# Fitting a nanobody to a thioredoxin-like surface

The surface this nanobody covers is mostly loops, along with the start of a helix and the edges of two strands. It includes a tryptophan beside a pair of cysteines, two tyrosines and a scattering of charges. The target is a thioredoxin-like fold domain-containing protein from Sphingobacteriia.

Target: MLRILIVFFFVLIQGSELSAQNRIVKFEEIKTLQEKEPKPIVVLIMTSWCKYCHAMKNTMTRDPKVAAVLNEKFYTVFLDAEDMNDIFFAGRTFKHKAGLHELARELGTQNGQVSYPTITVLNIKDEIIYQHDGFLNPRAMLFMLEKVSKN

Starting nanobody: QVQLVESGGGLVQAGGSLRLSCTASGRTLDDIALAWFRQAPGKERDRVSAIHWFEDSTWYHDSVKGRFTISRDNAKNTVYLQMNSLKPEDTAVYYCAALQLSDPDYYKQKLYWGQGTQVTVSS

Predicted complex (target, then binder):
Amino acid sequence: MLRILIVFFFVLIQGSELSAQNRIVKFEEIKTLQEKEPKPIVVLIMTSWCKYCHAMKNTMTRDPKVAAVLNEKFYTVFLDAEDMNDIFFAGRTFKHKAGLHELARELGTQNGQVSYPTITVLNIKDEIIYQHDGFLNPRAMLFMLEKVSKN
Amino acid sequence: QVQLVESGGGLVQAGGSLRLSCTASGRTLDDIALAWFRQAPGKERDRVSAIHWFEDSTWYHDSVKGRFTISRDNAKNTVYLQMNSLKPEDTAVYYCAALQLSDPDYYKQKLYWGQGTQVTVSS
């Protein structure tokens, strides 16, 4: 009986640690998620063949400090700017146009162009409150996330 | 700023082959990721194949896997798309595209397009 209780307790502790990873969501899930728990949205605008995009995606998923802040305080979405599928978001349907998804153009345009990677943060009203074009290392990303979460 | 020039398009019978070329100028291919896109009549431009700047990494759209091969020749500053077993549905304008660092201080990558080359596959 005592050995069974010790094993059960040890399993529960390890299970909690494994659940701390950042959950990536899709745009179509945002409305339902916001109705349950309002949080700002962090969007990584990327392409599948972009080197620095892969590095930032890995940071946002697996860096312990960055992933913990994202999981706690934000909904995280990865947006492939070349996605061929329609995306329904904020009451509108966005479509692919000539090699660039309309949603990536709307959320990622700075100085008339989209560059990769780009981080865009939306508030609970789906308004852009922060944009950064270019790479952010883990420390710079953590600093940015702490700033935007305070308002 | 990279400039891209496509060549090798044309008219070909179904089952035939073509090789498209994309020659870059202004930069070497060492720091550039390249892709081929196509736009068929009445459709949107879609990615066909890409070669990551990690040299041993390629991607293919499901509709072309096993028939198309992307490759590069850094000495000629050129990327190729070898298209075999061509079908009428492969008829499209084919565009070369590049991701190039536009600002090395921030590691920003911008997408640059070639002018396109027409491929027509008759049945």
């Amino acid at each position: 009986m005592l050995r069974i209780l010790i094993v059960f307790f040890f399993v529960l502790i390890q299970g909690s640690e494994l659940s701390a990873q950042n959950r990536i969501v899709k745009f179509e899930e945002i409305k339902t998620l916001q109705e349950k728990e309002p949080k700002p949205i962090v969007v990584l605008i990327m392409t599948s063949w972009c080197k620095y995009c892969h590095a930032m995606k890995n940071t946002m998923t697996r860096d312990p400090k960055v992933a913990a802040v994202l999981n706690e305080k934000f909904y995280t979405v990865f947006l492939d700017a070349e996605d061929m599928n329609d995306i329904f978001f904020a009451g509108r349907t966005f479509k692919h146009k000539a090699g660039l998804h309309e949603l990536a153009r709307e959320l990622g345009t700075q100085n008339g162009q989209v560059s990769y990677p780009t981080i865009t943060v939306l508030n609970i009203k789906d308004e852009i409150i922060y944009q950064h074009d270019g790479f952010l290392n883990p420390r710079a990303m953590l600093f940015m996330l702490e700033k935007v979460s305070k308002n | 700023q990279v400039q891209l020039v496509e060549s090798g398009g044309g008219l070909v019978q179904a089952g035939g082959s073509l090789r498209l070329s994309c020659t870059a100028s202004g930069r070497t291919l060492d720091d550039i990721a390249l892709a081929w896109f196509r736009q068929a009549p009445g459709k949107e431009r879609d990615r066909v194949s890409a070669i990551h700047w990690f040299e041993d990494s390629t991607w293919y759209h499901d509709s072309v896997k096993g028939r198309f091969t992307i490759s590069r020749d850094n000495a000629k500053n050129t990327v190729y798309l070898q298209m075999n077993s061509l079908k009428p549905e492969d008829t499209a304008v084919y565009y070369c595209a590049a991701l190039q660092l536009s600002d090395p201080d921030y590691y920003k990558q911008k997408l640059y397009w070639g002018q396109g080359t027409q491929v027509t596959v008759s049945s």

Every structure here is computed, and every verdict on binding is a prediction from a modeled interface, with nothing measured. Numbering runs sequentially along each chain and follows no antibody scheme. Each candidate mutates the best design so far, the incumbent, and is compared with it.

## CDR2 and the edges of the site

As long as W53->I is included, the binder is predicted to track the incumbent, here the starting design, closely. This CDR2 tryptophan lies against target K51, while isoleucine finds no lasting contact, and binder D31 now meets target Y52. The large ring appears dispensable, but with no gain, the starting design stays.

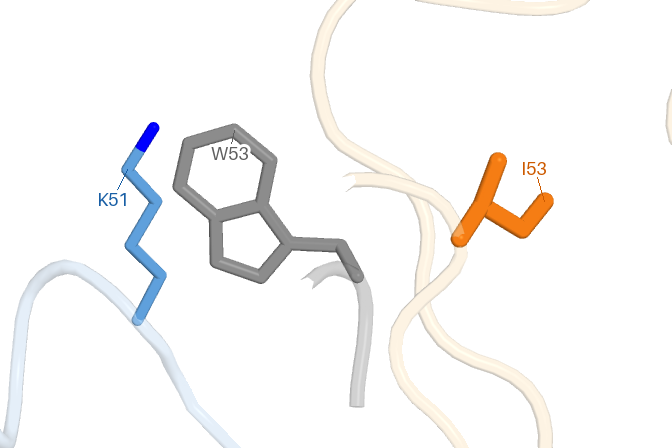
W53->I near target K51, with the old side chain in gray, the new one in orange and target residues in blue, as in all the close-ups. Here and below, any dashes link polar atoms that lie close in one sampled model; the discussion ignores those that don't recur across predictions.

Taken together, L29->S and K108->T may well bind the target more tightly than the incumbent, by prediction. Position 29, in CDR1, has no steady contact either way. In CDR3, threonine gives up the lysine's salt bridge to target D133 and only grazes that area. Elsewhere, binder E55 gains a salt bridge to target K51, while binder K110 loses its hydrogen bond to target Q113. Neither mutation can be credited separately, and both carry forward.

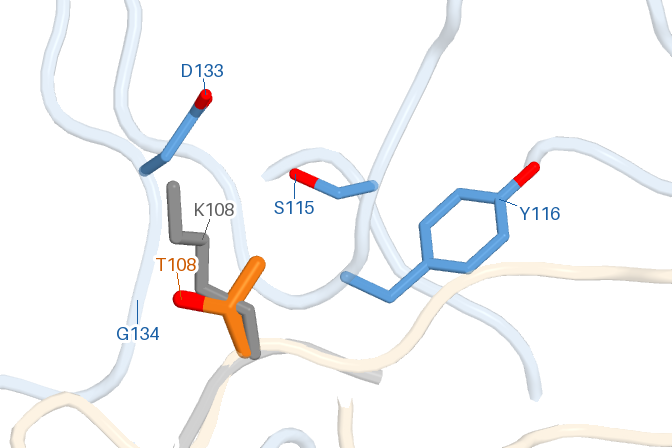
K108->T with target S115, Y116, D133 and G134.

With F54->D installed, the model expects a superior binder. By now this CDR2 phenylalanine has no steady target contact, and neither does the aspartate. Binder R47 gains a salt bridge to target D80 and binder K110 recovers its hydrogen bond, though binder D31 loses contacts. Replacing an idle greasy ring with a charge may help, but no direct contact explains the gain. This becomes the incumbent.

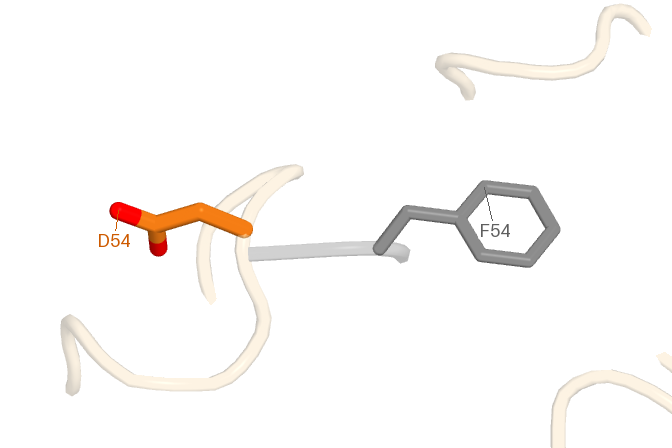
F54->D, with the old binder laid onto the new pose and no target residue close enough to draw.

## Around the target's W49

Here is the call for W53->A with A97->Y: predicted binding is sharply down. In the incumbent, binder W53 touches target W49, C50, K51 and H54, and A97, at the base of CDR3, sits against W49. The variant yields no reliable complex. A tyrosine may crowd the target's tryptophan, though the trimmed W53 could contribute too.

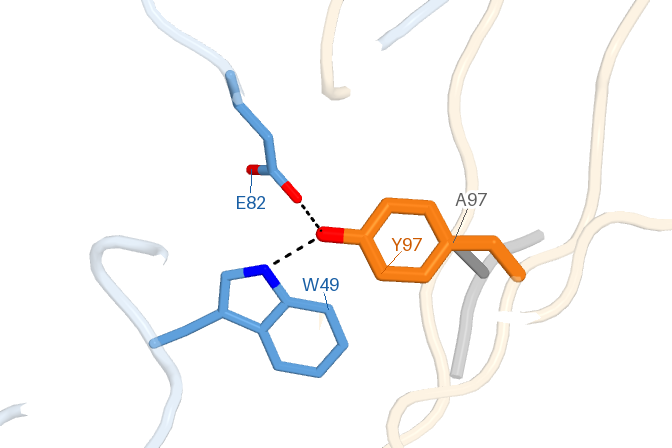
A97->Y with target W49 and E82.

Predicted affinity after A97->F and L99->E stands far below that of the incumbent. Both binder positions line target W49, and L99 also reaches target C50 and Y116. Again the model cannot place the binder with confidence. Extra bulk and a charge in a nonpolar spot are both plausible culprits.

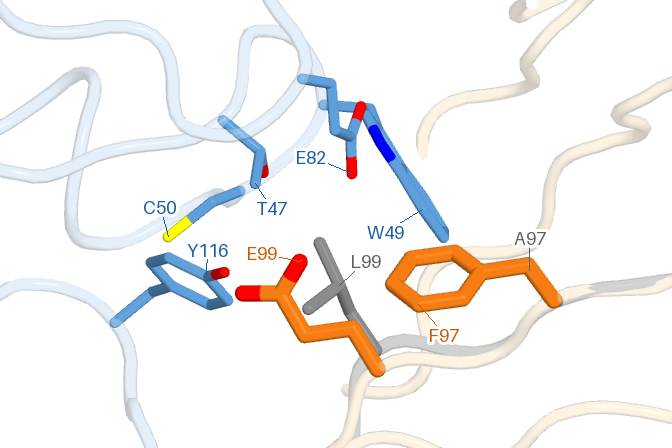
L99->E and A97->F, laid onto the earlier design's pose, with target T47, W49, C50, E82 and Y116.

As long as A35->Y is included, the binder is expected to underperform the incumbent badly. This CDR1 alanine rests on target W49, whereas tyrosine hydrogen-bonds to target E82. The pose shifts, and binder F37 loses both target residues. The ring seems to take space that W49 needs, a cost the new bond does not repay.

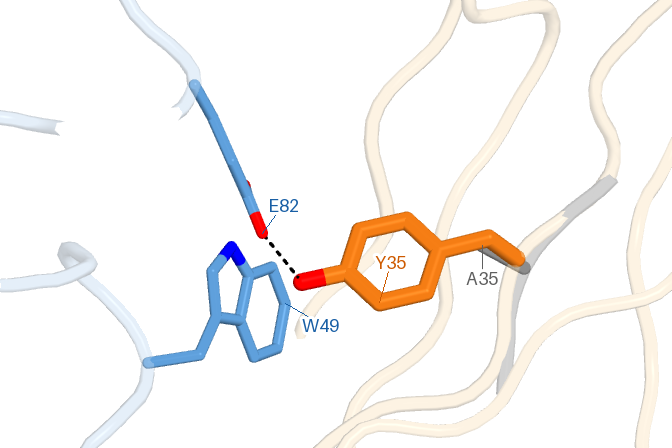
A35->Y with target W49 and E82, the old binder laid onto the new pose.

As a pair, A35->M and Q109->E may well bind far less tightly than the incumbent, the model suggests. Methionine lengthens the side chain facing target W49. Glutamate puts a charge where CDR3's Q109 lies against target Y52 and shares a backbone hydrogen bond with target Y116. No dependable pose emerges, so the blame cannot be divided.

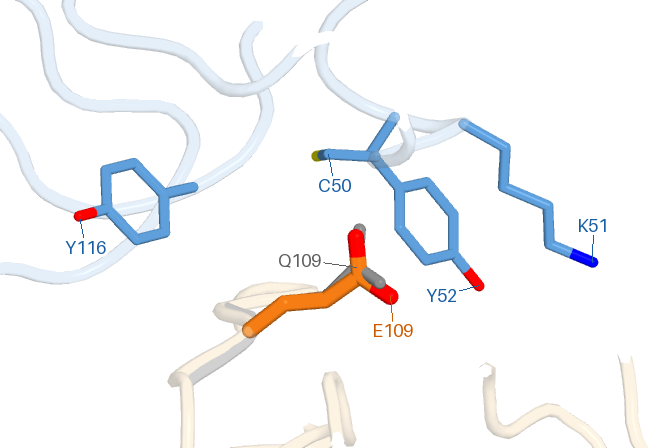
Q109->E with target C50, K51, Y52 and Y116.

## Beside the target's helix

With W53->I installed, this time in the updated incumbent, the binder is predicted to prove equivalent. The tryptophan now has more to lose, touching target W49, C50, K51 and H54, and isoleucine holds none of these steadily. Those contacts apparently add little. The incumbent keeps W53.

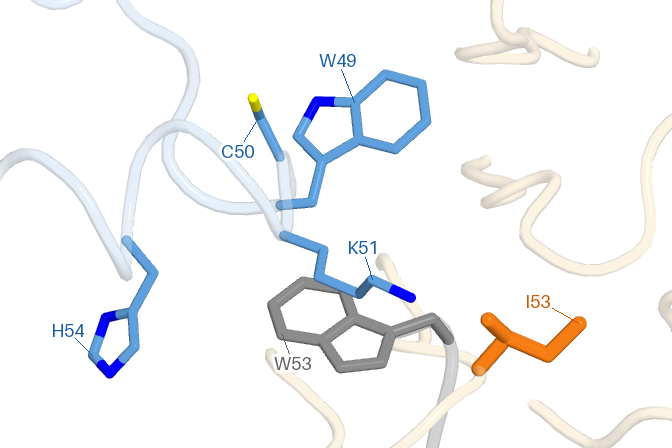
W53->I with target W49, C50, K51 and H54.

Here is the call for Y107->L: computed binding is flat. Leucine rests against target Y52 and F135, just as the CDR3 tyrosine does. Nonpolar contact seems sufficient here, without a ring or hydroxyl. The incumbent stands.

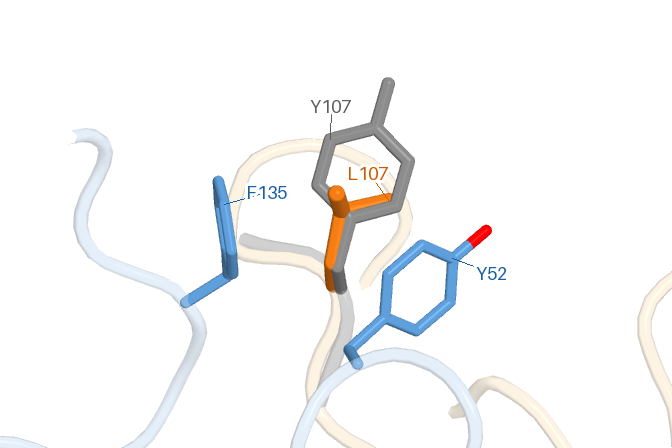
Y107->L with target Y52 and F135.

## Back to W49

Modeled affinity after A35->S and L99->N stands far below that of the incumbent. Serine loses the alanine's contact with target W49, and asparagine keeps W49 but lets go of target C50 and Y116. The pose shifts and binder F37 loses its contacts, while binder D54 finds a salt bridge to target K51. Neither mutation adds bulk, so the likelier problem is a more polar lining around the tryptophan.

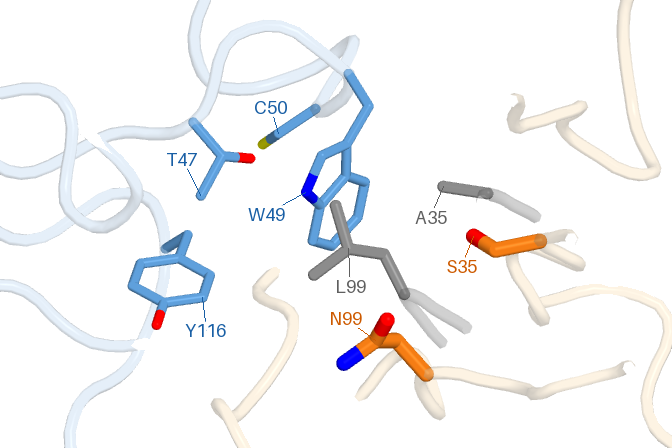
L99->N and A35->S with target T47, W49, C50 and Y116.

As long as A33->I is included, the binder is predicted to underperform the incumbent. Both residues touch target W49 from CDR1, so the contacts alone do not explain the drop. A branched side chain may fit less comfortably than a methyl group.

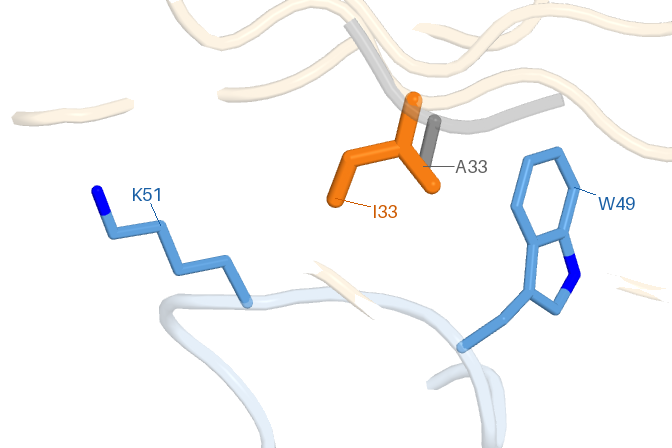
A33->I with target W49 and K51.

Taken alone, the A97->T variant may well bind less tightly than the incumbent, according to the model. Threonine still touches target W49, but neighboring contacts rearrange. Despite a few gains, binder L99 loses target Y116, binder W113 loses target G99, and binder R47 loses its salt bridge to target D80. Even modest growth seems unwelcome here, consistent with the earlier candidates carrying rings at 97.

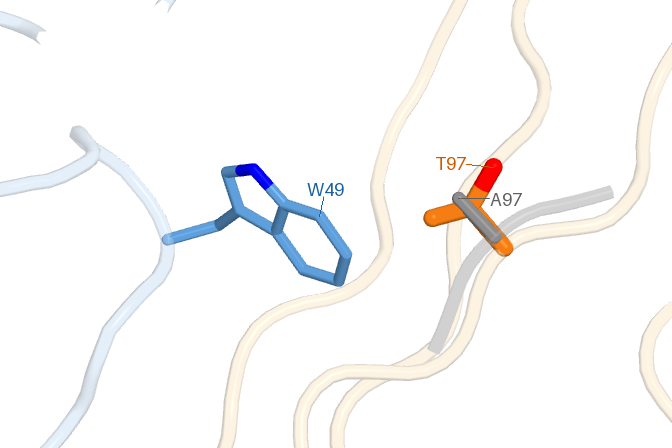
A97->T with target W49.

## Along CDR3 and into CDR1

With Y106->T installed, the prediction is a superior binder. Both residues hydrogen-bond to target F135 backbone to backbone, so the contacts offer no explanation. Threonine favors extended backbones and might steady this pairing. The mutation joins the incumbent.

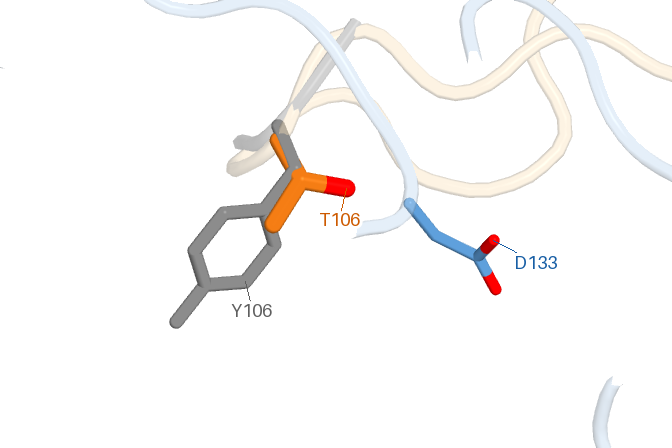
Y106->T with target D133.

Here is the call for L99->Y with Y107->S: predicted binding is far down. Tyrosine enlarges the binder residue that fits against target W49, C50 and Y116, and serine strips the nonpolar surface facing target Y52 and F135. Either could explain why no convincing pose appears.

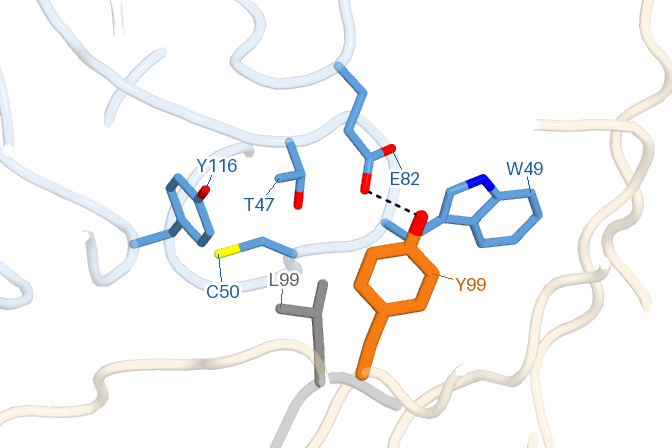
L99->Y with target T47, W49, C50, E82 and Y116.

Computed affinity after Q109->L and K110->R stands level with that of the incumbent. Leucine retains the contact with target Y52 and the backbone bond to target Y116, and also reaches target C50. Arginine keeps the lysine's hydrogen bond to target Q113 and adds contact with target S115. Binder W53 and L101 lose some packing, perhaps offsetting these additions, and neither mutation is kept.

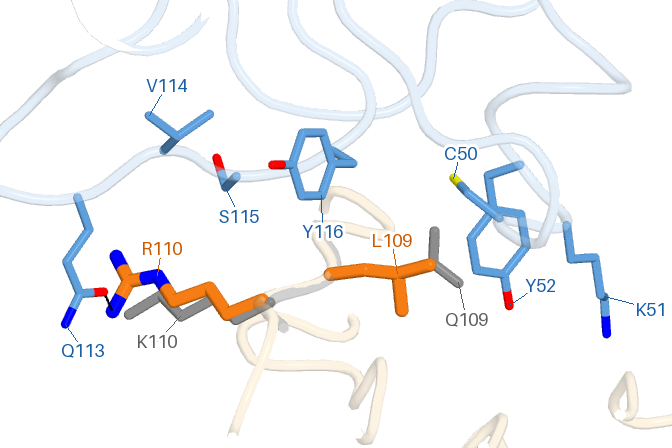
Q109->L and K110->R with target C50, K51, Y52, Q113, V114, S115 and Y116.

As long as L34->V is included, the binder is expected to track the incumbent closely. Either residue only brushes target W49. This CDR1 side chain probably points into the nanobody's core, unlike its alanine neighbors. L34 stays.

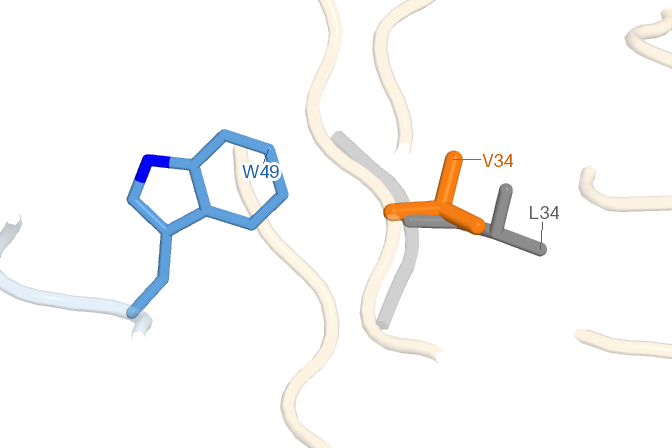
L34->V with target W49.

Taken alone, the K110->R variant may well match the incumbent in predicted binding. Both long, basic side chains lie against target Q113 and hydrogen-bond to it. This also suggests that Q109->L is roughly neutral in the earlier pair. The lysine remains.

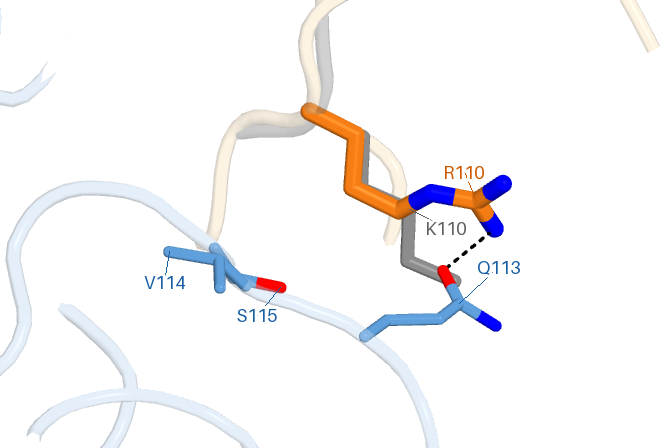
K110->R with target Q113, V114 and S115.

With Y107->V installed, the model expects an equivalent binder. Valine keeps the contacts with target Y52 and F135 and adds a backbone hydrogen bond to F135, while binder W53 slips off target C50 and H54. Like leucine, it seems to supply enough nonpolar surface, and the incumbent is unchanged.

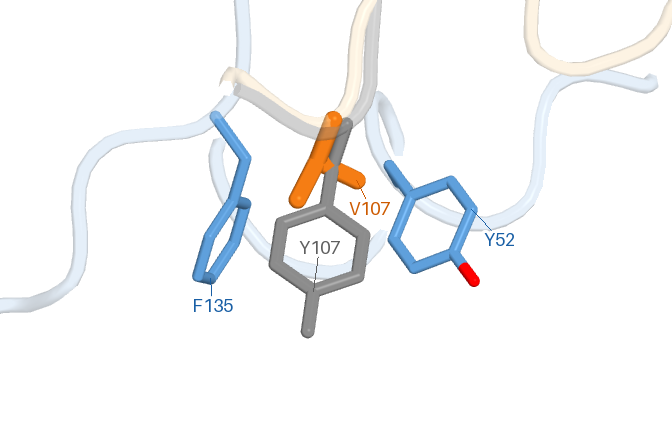
Y107->V with target Y52 and F135.

## The whole interface

The best design overall carries L29->S, F54->D, Y106->T and K108->T. Its interface is modeled with confidence, and it is predicted to bind far better than the starting nanobody.

Final nanobody: QVQLVESGGGLVQAGGSLRLSCTASGRTSDDIALAWFRQAPGKERDRVSAIHWDEDSTWYHDSVKGRFTISRDNAKNTVYLQMNSLKPEDTAVYYCAALQLSDPDTYTQKLYWGQGTQVTVSS

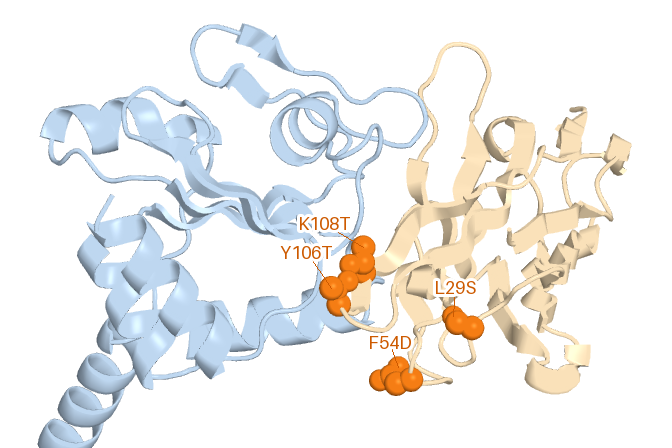
The final complex, with the target in pale blue, the binder in pale orange and side chains that differ from the start as orange spheres.

Above all, the predictions favor a snug, nonpolar pocket for target W49. Keep alanine at binder positions 33, 35 and 97, since enlarging any one of them lowers predicted binding. Keep leucine at 99 too: every candidate replacing it fares far worse, although each carries a second mutation. Binder F37, A50, H52 and L111 complete the pocket.

Around it, the favored models pair binder positions 106 and 109 with the backbones of target F135 and Y116, and threonine beats tyrosine at 106. Position 107 accepts tyrosine, leucine or valine against target Y52 and F135, and 110 accepts lysine or arginine at target Q113. Framework R47 forms salt bridges with target D80 and E82, though it is never mutated here.

The predicted gains come from smaller, polar residues outside the pocket, and neither the ring at binder 53 nor the salt bridge from 108 appears essential. What the predictions warn against is added bulk, and probably added polarity, around the target's W49.